Target, the PTS sugar transporter subunit IIA from Enterococcus: MNEILTEDNVFLELPFSKKSELFKYLIKSDATRSVNNWVQTLKDVLKRESELSTGFVKGIAIPHGISSGVTKAAVIIGKLKNPIDWETIDGQSVNLVFLILSPKESKDQTHLKILAKIAEQLADEDVIEKIIKADSADQIINLLKEEI

Starting design, a 94-residue minibinder: VRRERLRERLLKELFRGMRRFARALRRYTENEDISPEDLKREFKDLQNENIKRFRRIFDDVRDDDDDDDDDDDRDIIRLVFRAVKLFFSIFRLL

Here is the predicted structure of the unmutated complex.
Amino acid sequence: MNEILTEDNVFLELPFSKKSELFKYLIKSDATRSVNNWVQTLKDVLKRESELSTGFVKGIAIPHGISSGVTKAAVIIGKLKNPIDWETIDGQSVNLVFLILSPKESKDQTHLKILAKIAEQLADEDVIEKIIKADSADQIINLLKEEI
Amino acid sequence: VRRERLRERLLKELFRGMRRFARALRRYTENEDISPEDLKREFKDLQNENIKRFRRIFDDVRDDDDDDDDDDDRDIIRLVFRAVKLFFSIFRLL
Repeated sequence: MNEILTEDNVFLELPFSKKSELFKYLIKSDATRSVNNWVQTLKDVLKRESELSTGFVKGIAIPHGISSGVTKAAVIIGKLKNPIDWETIDGQSVNLVFLILSPKESKDQTHLKILAKIAEQLADEDVIEKIIKADSADQIINLLKEEI
Repeated sequence: VRRERLRERLLKELFRGMRRFARALRRYTENEDISPEDLKREFKDLQNENIKRFRRIFDDVRDDDDDDDDDDDRDIIRLVFRAVKLFFSIFRLL
């Protein structure tokens, strides 16, 4: 978990105004080197997003995809300078994105541990408010790693 | 008013549903005796419970005899549908 939740996969002040530009940037910038075919990965993430929006609440979205272009699970976090118009559950535009990438075939439980931790934190409104207000990658990573 | 009250209750239930999923995942990652099939079954049961809870909330608000605005009903149905599908999407990552 700790190696997948690293400051190197947190990107702040992103200038993008479109989902596709944001997803492309995050996938290509993956510092954990979990992506060996970014074109296929981007296609799979965009396809998943088009099936049903991953916009959550309070400015957060959880785009994700299972792709043959992914060799190991990854979490890539993007915070936008300006919110993107995104169909969300509460109607709020998105300024914080948790992109979750999974390989098609996985024998270990690493992505489940990451998903469980992210789900725990995103189920807490106080934690969400702190993450949205965070000014550094270190702050965001520490909030995600905190014990319940 | 009706739309805001229903949205608030549905959002609160969304967070409760997320916590239930998160706890199920945590138990699975901490206990090697839980099979992937057991986890998938638990998620299915949790999803069915979420649908029932959302439906109860929807029915309670309708019984207040608020109005006949079909646009409000459609928006609420979309919200419930998106919440249910988001939880199911987490299941697909398994």

The binder met the target with two helices. Its helix 1 ran from target Phe56 and Ile89 along the helical surface spanning Leu112 to Ala123. Its helix 3 lay against the target's loop residues Leu52, Phe56 and Ile89 and strand residues His64 and Ile66, with salt bridges to Glu51 and Glu87. All structures and outcomes here were computed, with binding judged from modelled interfaces rather than measured.

Each trial mutated the binder and was compared with the baseline, the best design up to that point.

Trial 1, Ile51Arg/Leu79Tyr/Leu94Val, left predicted affinity about the same. Binder position 51, in helix 2, had no stable contact with the target as either residue. In helix 3, Tyr79 rested on target Ile89 as leucine had, while the shorter Val94, at the binder's C-terminus, only grazed target Leu112 and Leu115. The starting design remained the baseline.

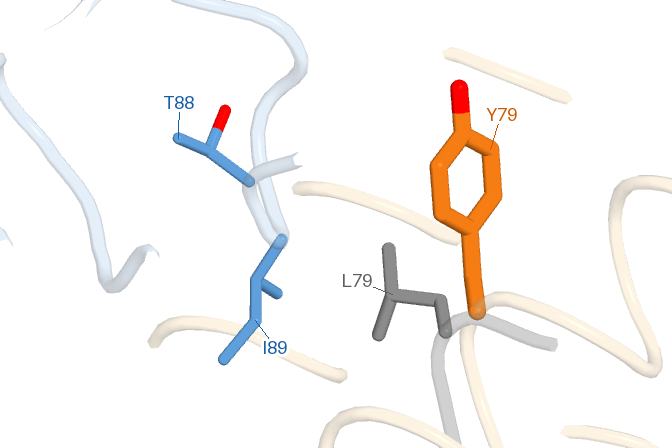
Leu79Tyr beside target Thr88 and Ile89, with the old side chain in gray, the new one in orange and target residues in blue. Each close-up shows one of several predicted models, with close polar atoms joined by dashes; some don't hold up in repeat predictions, and the text doesn't count them.

In trial 2, Asn50Leu/Leu86Phe/Leu93Phe made predicted binding much stronger. Leu86 had touched only target Phe56, whereas Phe86 also reached Thr54, Gly55 and Ile89. Further along helix 3, Phe93 kept the leucine's contacts with target His64, Ile66 and Leu115, added Ile100, Ser102 and His111, and made a backbone hydrogen bond to His111. Binder Ser89 lost its hydrogen bond to target His64, and position 50, in helix 2, stayed clear of the target. The broader rings probably filled space that leucine left open, though no mutation was tested alone. All three entered the baseline.

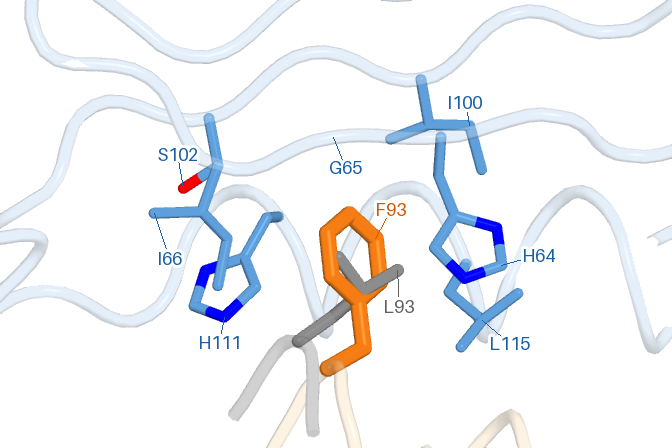
Leu93Phe with target His64, Ile66, Ile100, Ser102, His111 and Leu115.

Trial 3 combined Leu14Lys/Phe15Leu/Phe93Tyr, and predicted affinity was far lower. In helix 1, Lys14 kept the leucine's partners and hydrogen-bonded to the backbone of target Gly55, while Leu15 lost target Val57, Lys58 and Ile128. Tyr93 hydrogen-bonded to target Ser102 but gave up Ile66, Ile100 and His111. A charge or hydroxyl among nonpolar groups can cost more in lost hydration than a hydrogen bond repays, which may have happened here. The set was discarded.

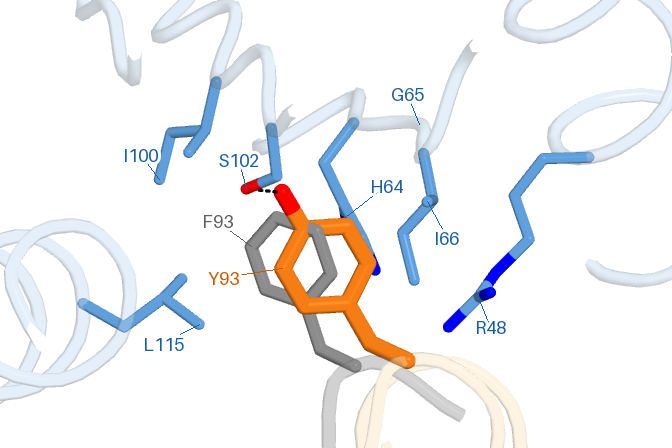
Phe93Tyr with target His64, Gly65, Ile66, Ile100, Ser102 and Leu115.

Met18Val, in trial 4, made no real difference to predicted binding. Valine lay against target Phe56, Ala119 and Ala123 just as methionine had, suggesting that a smaller hydrophobic side chain could cover this patch from helix 1. The baseline kept methionine.

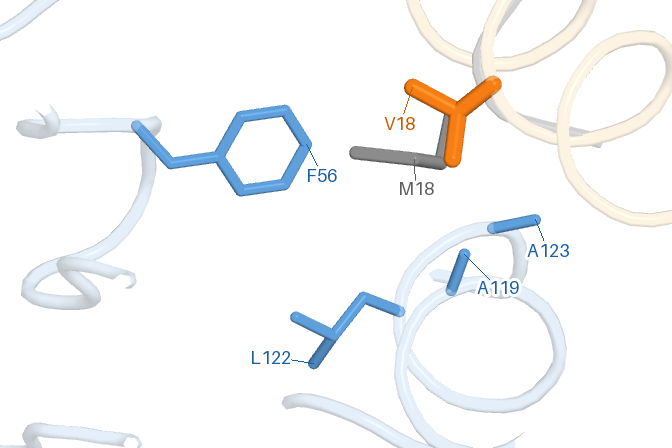
Met18Val with target Phe56, Ala119, Leu122 and Ala123.

Trial 5 tested Arg26Ala, and predicted affinity held steady. The salt bridge from helix 1 to target Glu120 disappeared, and alanine merely brushed target Ala116. The ion pair apparently added little, as is common where water competes for both charges. The mutation was not retained.

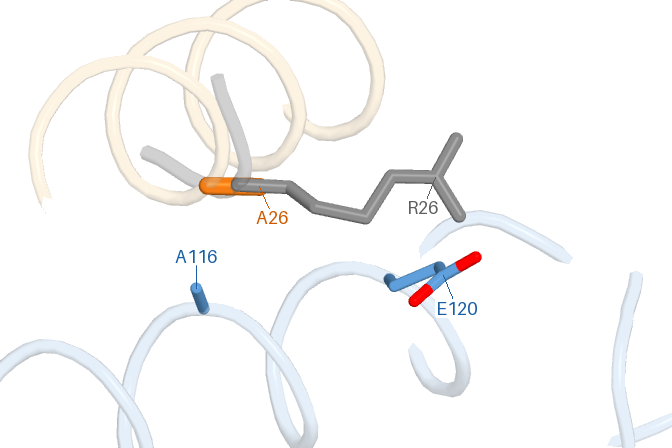
Arg26Ala with target Ala116 and Glu120.

With Ala22Leu/Arg26Lys/Thr29Asn in trial 6, predicted binding was far weaker. The binder could no longer be placed reliably on the target, so the new contacts were unknown. In the baseline, Ala22 sat against target Ala119 and Glu120, and Thr29 against target Leu112 and Lys113. Since position 26 had tolerated alanine, crowding by Leu22 or poorer packing by Asn29 seemed likelier causes than Lys26. None was kept.

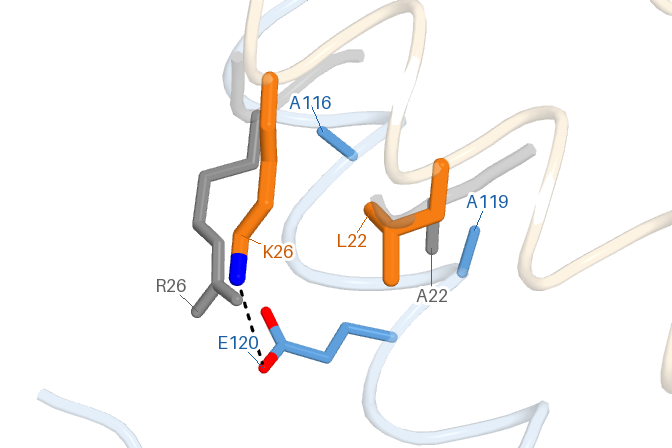
Ala22Leu and Arg26Lys with target Ala116, Ala119 and Glu120.

Trial 7, Arg19Glu/Ala83Glu/Phe86Tyr, was expected to reduce affinity sharply. Glu19 lost the arginine's hydrogen bond to the backbone of target Ala123, since a carboxylate cannot serve as a donor. Glu83 put a charge where alanine had met the hydrophobic target Ile89. Tyr86 held only target Thr54, losing Gly55, Phe56 and Ile89. Each was a plausible liability, and all were dropped.

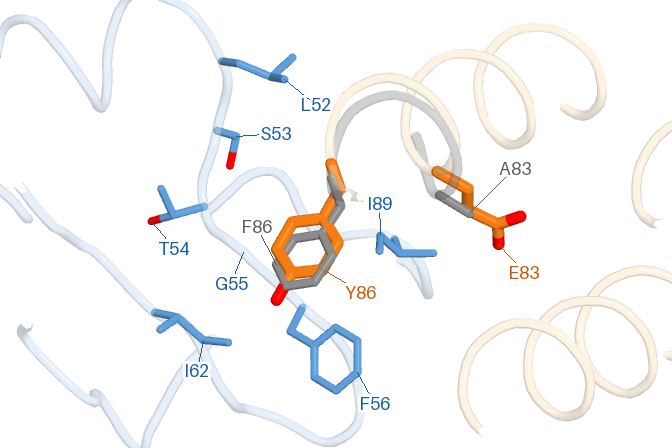
Phe86Tyr and Ala83Glu with target Thr54, Gly55, Phe56, Ile62 and Ile89.

In trial 8, Phe93Asn left predicted binding essentially unchanged. The ring's broad contact shrank to light touches on target Arg48, His64 and Ile66, while binder Ile90 came to rest on target Leu115. These contacts did not readily explain the tolerance. The result hinted that Phe86 had mattered more than Phe93 in trial 2, and that lost packing at position 93 was not enough to explain trial 3. Phe93 stayed.

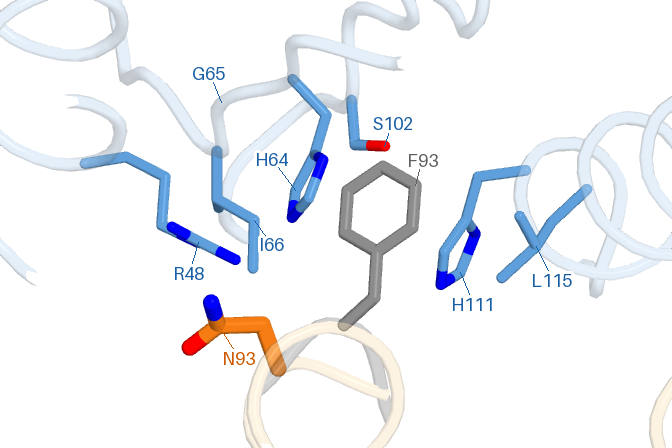
Phe93Asn with target Arg48, His64, Ile66, Ser102, His111 and Leu115.

Leu14Arg/Phe15Tyr/Arg26Lys, trial 9, gave lower predicted affinity. Arg14 left target Phe56, reaching Asp90 and hydrogen-bonding to the backbone of Ile89. Tyr15 lost target Lys58 and Ala123, while Lys26 preserved the salt bridge to target Glu120. Elsewhere, binder Tyr28 and Ser89 lost hydrogen bonds to target Gln109 and Arg48. Poorer coverage of the nonpolar patch around target Phe56 may have contributed. The baseline stood.

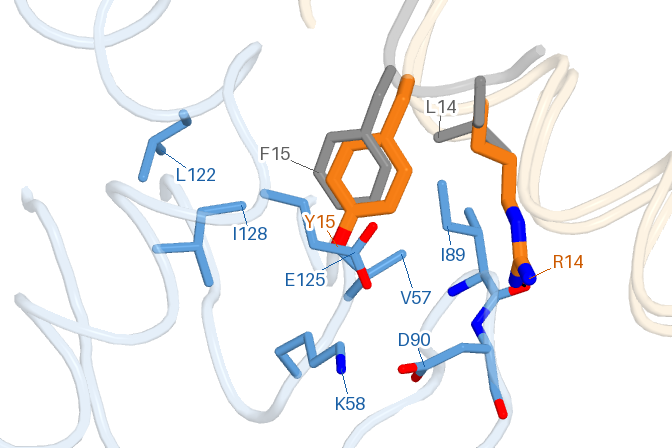
Phe15Tyr and Leu14Arg with target Val57, Lys58, Ile89, Asp90, Glu125 and Ile128.

Trial 10 introduced Leu14His/Leu79Tyr/Ser89Val, and predicted binding was weaker. His14 kept target Ile89 but lost Phe56 and Val57, and Tyr79 again lay on that isoleucine. Val89, in helix 3, packed against target Arg48 and Leu52, but without serine's hydroxyl it could hydrogen-bond to Arg48 only through backbone. Binder Arg82 also lost its bond to the backbone of target Thr88. Tyr79 had been tolerated before, so suspicion fell on the other two mutations. The set was rejected.

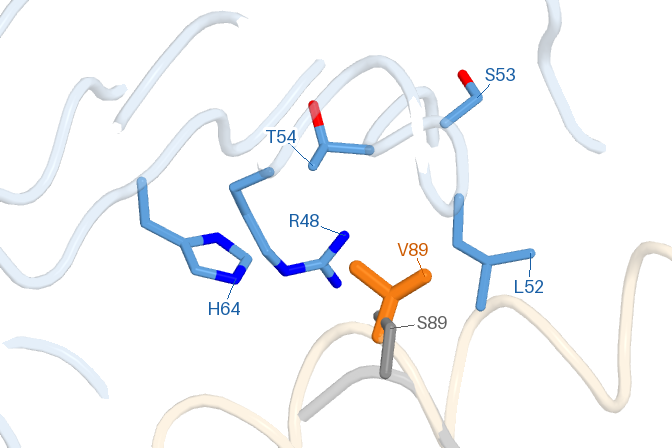
Ser89Val with target Arg48, Leu52, Ser53, Thr54 and His64.

In trial 11, Met18Leu/Leu79Tyr/Leu94Val was expected to enhance affinity. Leu18 kept target Phe56, Ala119 and Ala123 and added Leu122. Tyr79 extended from target Ile89 to Asp90, and Val94 stayed on target Leu112. Binder Phe86 also gained target Ile62, while binder Arg82 lost its salt bridge to target Glu87. Leu18 was the likeliest contributor, perhaps because leucine branches further out than valine and filled the patch better. The other two mutations had appeared without benefit in trial 1, although on a different background. All three joined the baseline.

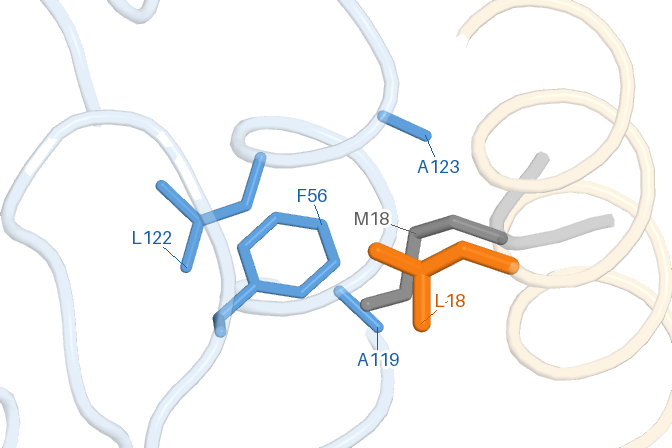
Met18Leu with target Phe56, Ala119, Leu122 and Ala123.

Trial 12, Leu14Asn, had little effect on predicted affinity. Asparagine, neutral and close to leucine in shape, kept the contacts with target Phe56, Val57 and Ile89. Polarity alone was evidently acceptable here, so any harm from lysine, arginine or histidine more likely came from charge or shape. Leucine remained in the baseline.

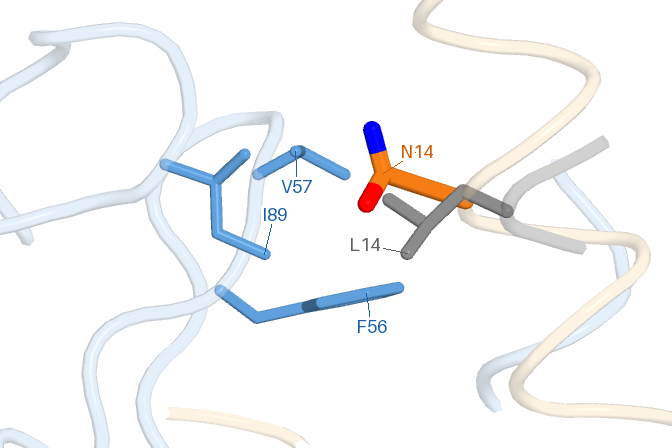
Leu14Asn with target Phe56, Val57 and Ile89.

Trial 13 brought Phe21Leu/Ile90Val/Arg92His, and predicted binding weakened. In helix 1, Phe21 had covered target Leu115 and Ala119, but leucine scarcely reached Ala119. In helix 3, Val90 packed against target Leu115, which isoleucine had only grazed. His92 lay against target Arg48, easing a close approach of like charges but forfeiting the salt bridge to target Glu51. The missing ring or ion pair may have outweighed those gains, and the mutations were set aside.

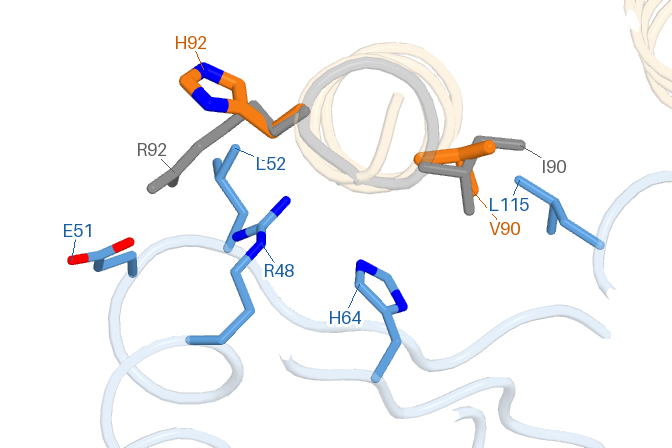
Arg92His and Ile90Val with target Arg48, Glu51, Leu52, His64 and Leu115.

For Leu14Phe/Lys85Glu/Phe86Leu in trial 14, predicted affinity was much lower. Phe14 lost target Val57. Glu85 still touched target Leu52, but the charge reversal broke the lysine's salt bridge to target Glu87. Leu86 lost target Gly55 and Ile89, and binder Leu18 and Phe21 shed contacts with the target's helix. The result fitted a preference for phenylalanine at position 86 without isolating it. The baseline was unchanged.

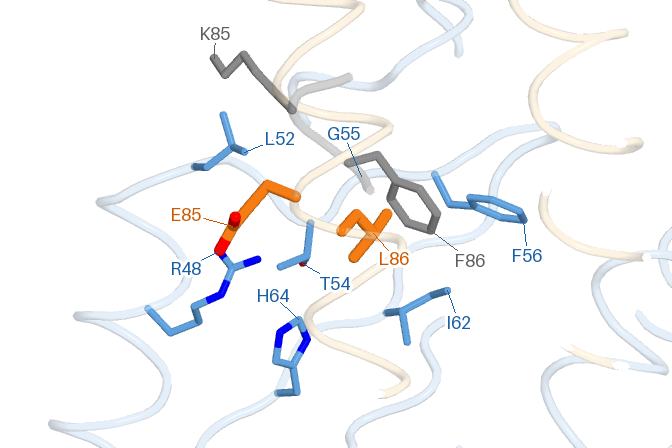
Phe86Leu and Lys85Glu with target Leu52, Thr54, Gly55, Phe56 and Ile62.

Trial 15 made the single mutation Phe15Leu, and predicted binding was stronger. Leucine kept the ring's contacts with target Phe56, Ala123, Glu125 and Ile128. Binder Leu11 shifted from target Val57 to Glu125, and binder Ile90 settled onto target Leu115. The smaller side chain may have let the helices seat better, though the contacts gave no clear cause. Its presence in trial 3 had therefore been a poor guide: either its companions did the harm there, or its effect depended on the background. Leu15 entered the baseline.

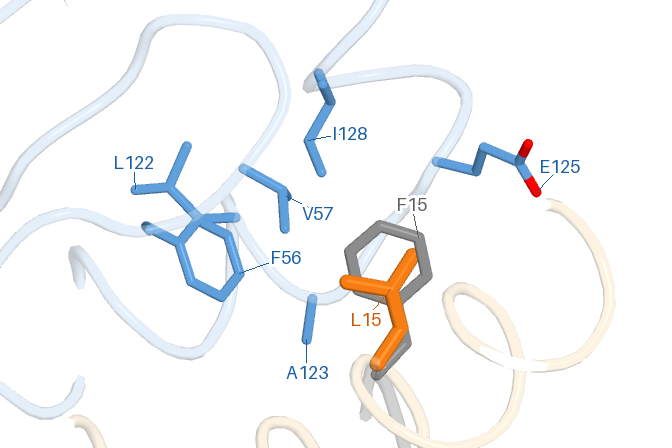
Phe15Leu with target Phe56, Val57, Leu122, Ala123, Glu125 and Ile128.

Trial 16, Arg26Phe/Ala83Pro/Phe86Trp, lowered predicted affinity. Phe26 traded the salt bridge for packing against target Ala116, Lys117 and Glu120. Pro83 still touched target Ile89, but proline lacks a backbone NH and may have strained helix 3. Trp86 kept most of the phenylalanine's packing and hydrogen-bonded to the backbone of target Thr54 and Gly55. Binder Leu14 and Tyr79 lost target Val57 and Ile89, respectively, hinting at a disturbed fit. None was carried forward.

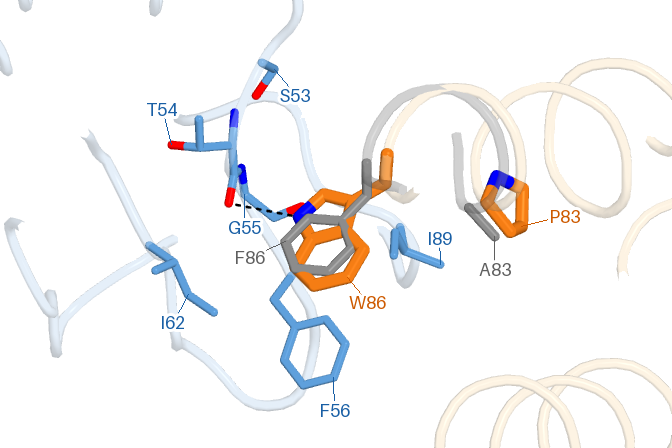
Phe86Trp and Ala83Pro with target Thr54, Gly55, Phe56, Ile62 and Ile89.

The best design came from trial 15 and carried Phe15Leu/Met18Leu/Asn50Leu/Leu79Tyr/Leu86Phe/Leu93Phe/Leu94Val. Its interface was modelled with confidence, and its predicted affinity was far higher than that of the starting design.

Final design: VRRERLRERLLKELLRGLRRFARALRRYTENEDISPEDLKREFKDLQNELIKRFRRIFDDVRDDDDDDDDDDDRDIIRYVFRAVKFFFSIFRFV

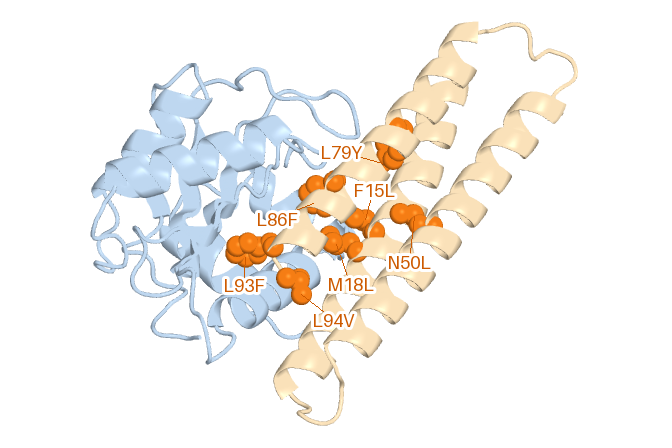
The whole final complex, with the target in pale blue, the binder in pale orange and the side chains that differ from the start as orange spheres.

The predictions favored close-fitting nonpolar side chains around target Phe56, Ile89 and the Leu115 to Ala123 surface. On the binder, that meant leucine at positions 15 and 18 and phenylalanine at 86, where designs bearing leucine, tyrosine or tryptophan fared worse. Position 14 accepted leucine or asparagine, and Phe93 made broad contact but could give way to asparagine. The salt bridge from binder Arg26 was dispensable.

Other preferences rested only on combined mutations and were less certain. They favored keeping the binder's small Ala22 and Ala83, aromatic Phe21, Thr29 and Ser89, and the positive Arg19, Lys85 and Arg92, which faced target backbone or glutamates. They argued against charged or aromatic residues at position 14, tyrosine at 15 or 93, proline within helix 3, and giving up nonpolar packing to gain a hydrogen bond.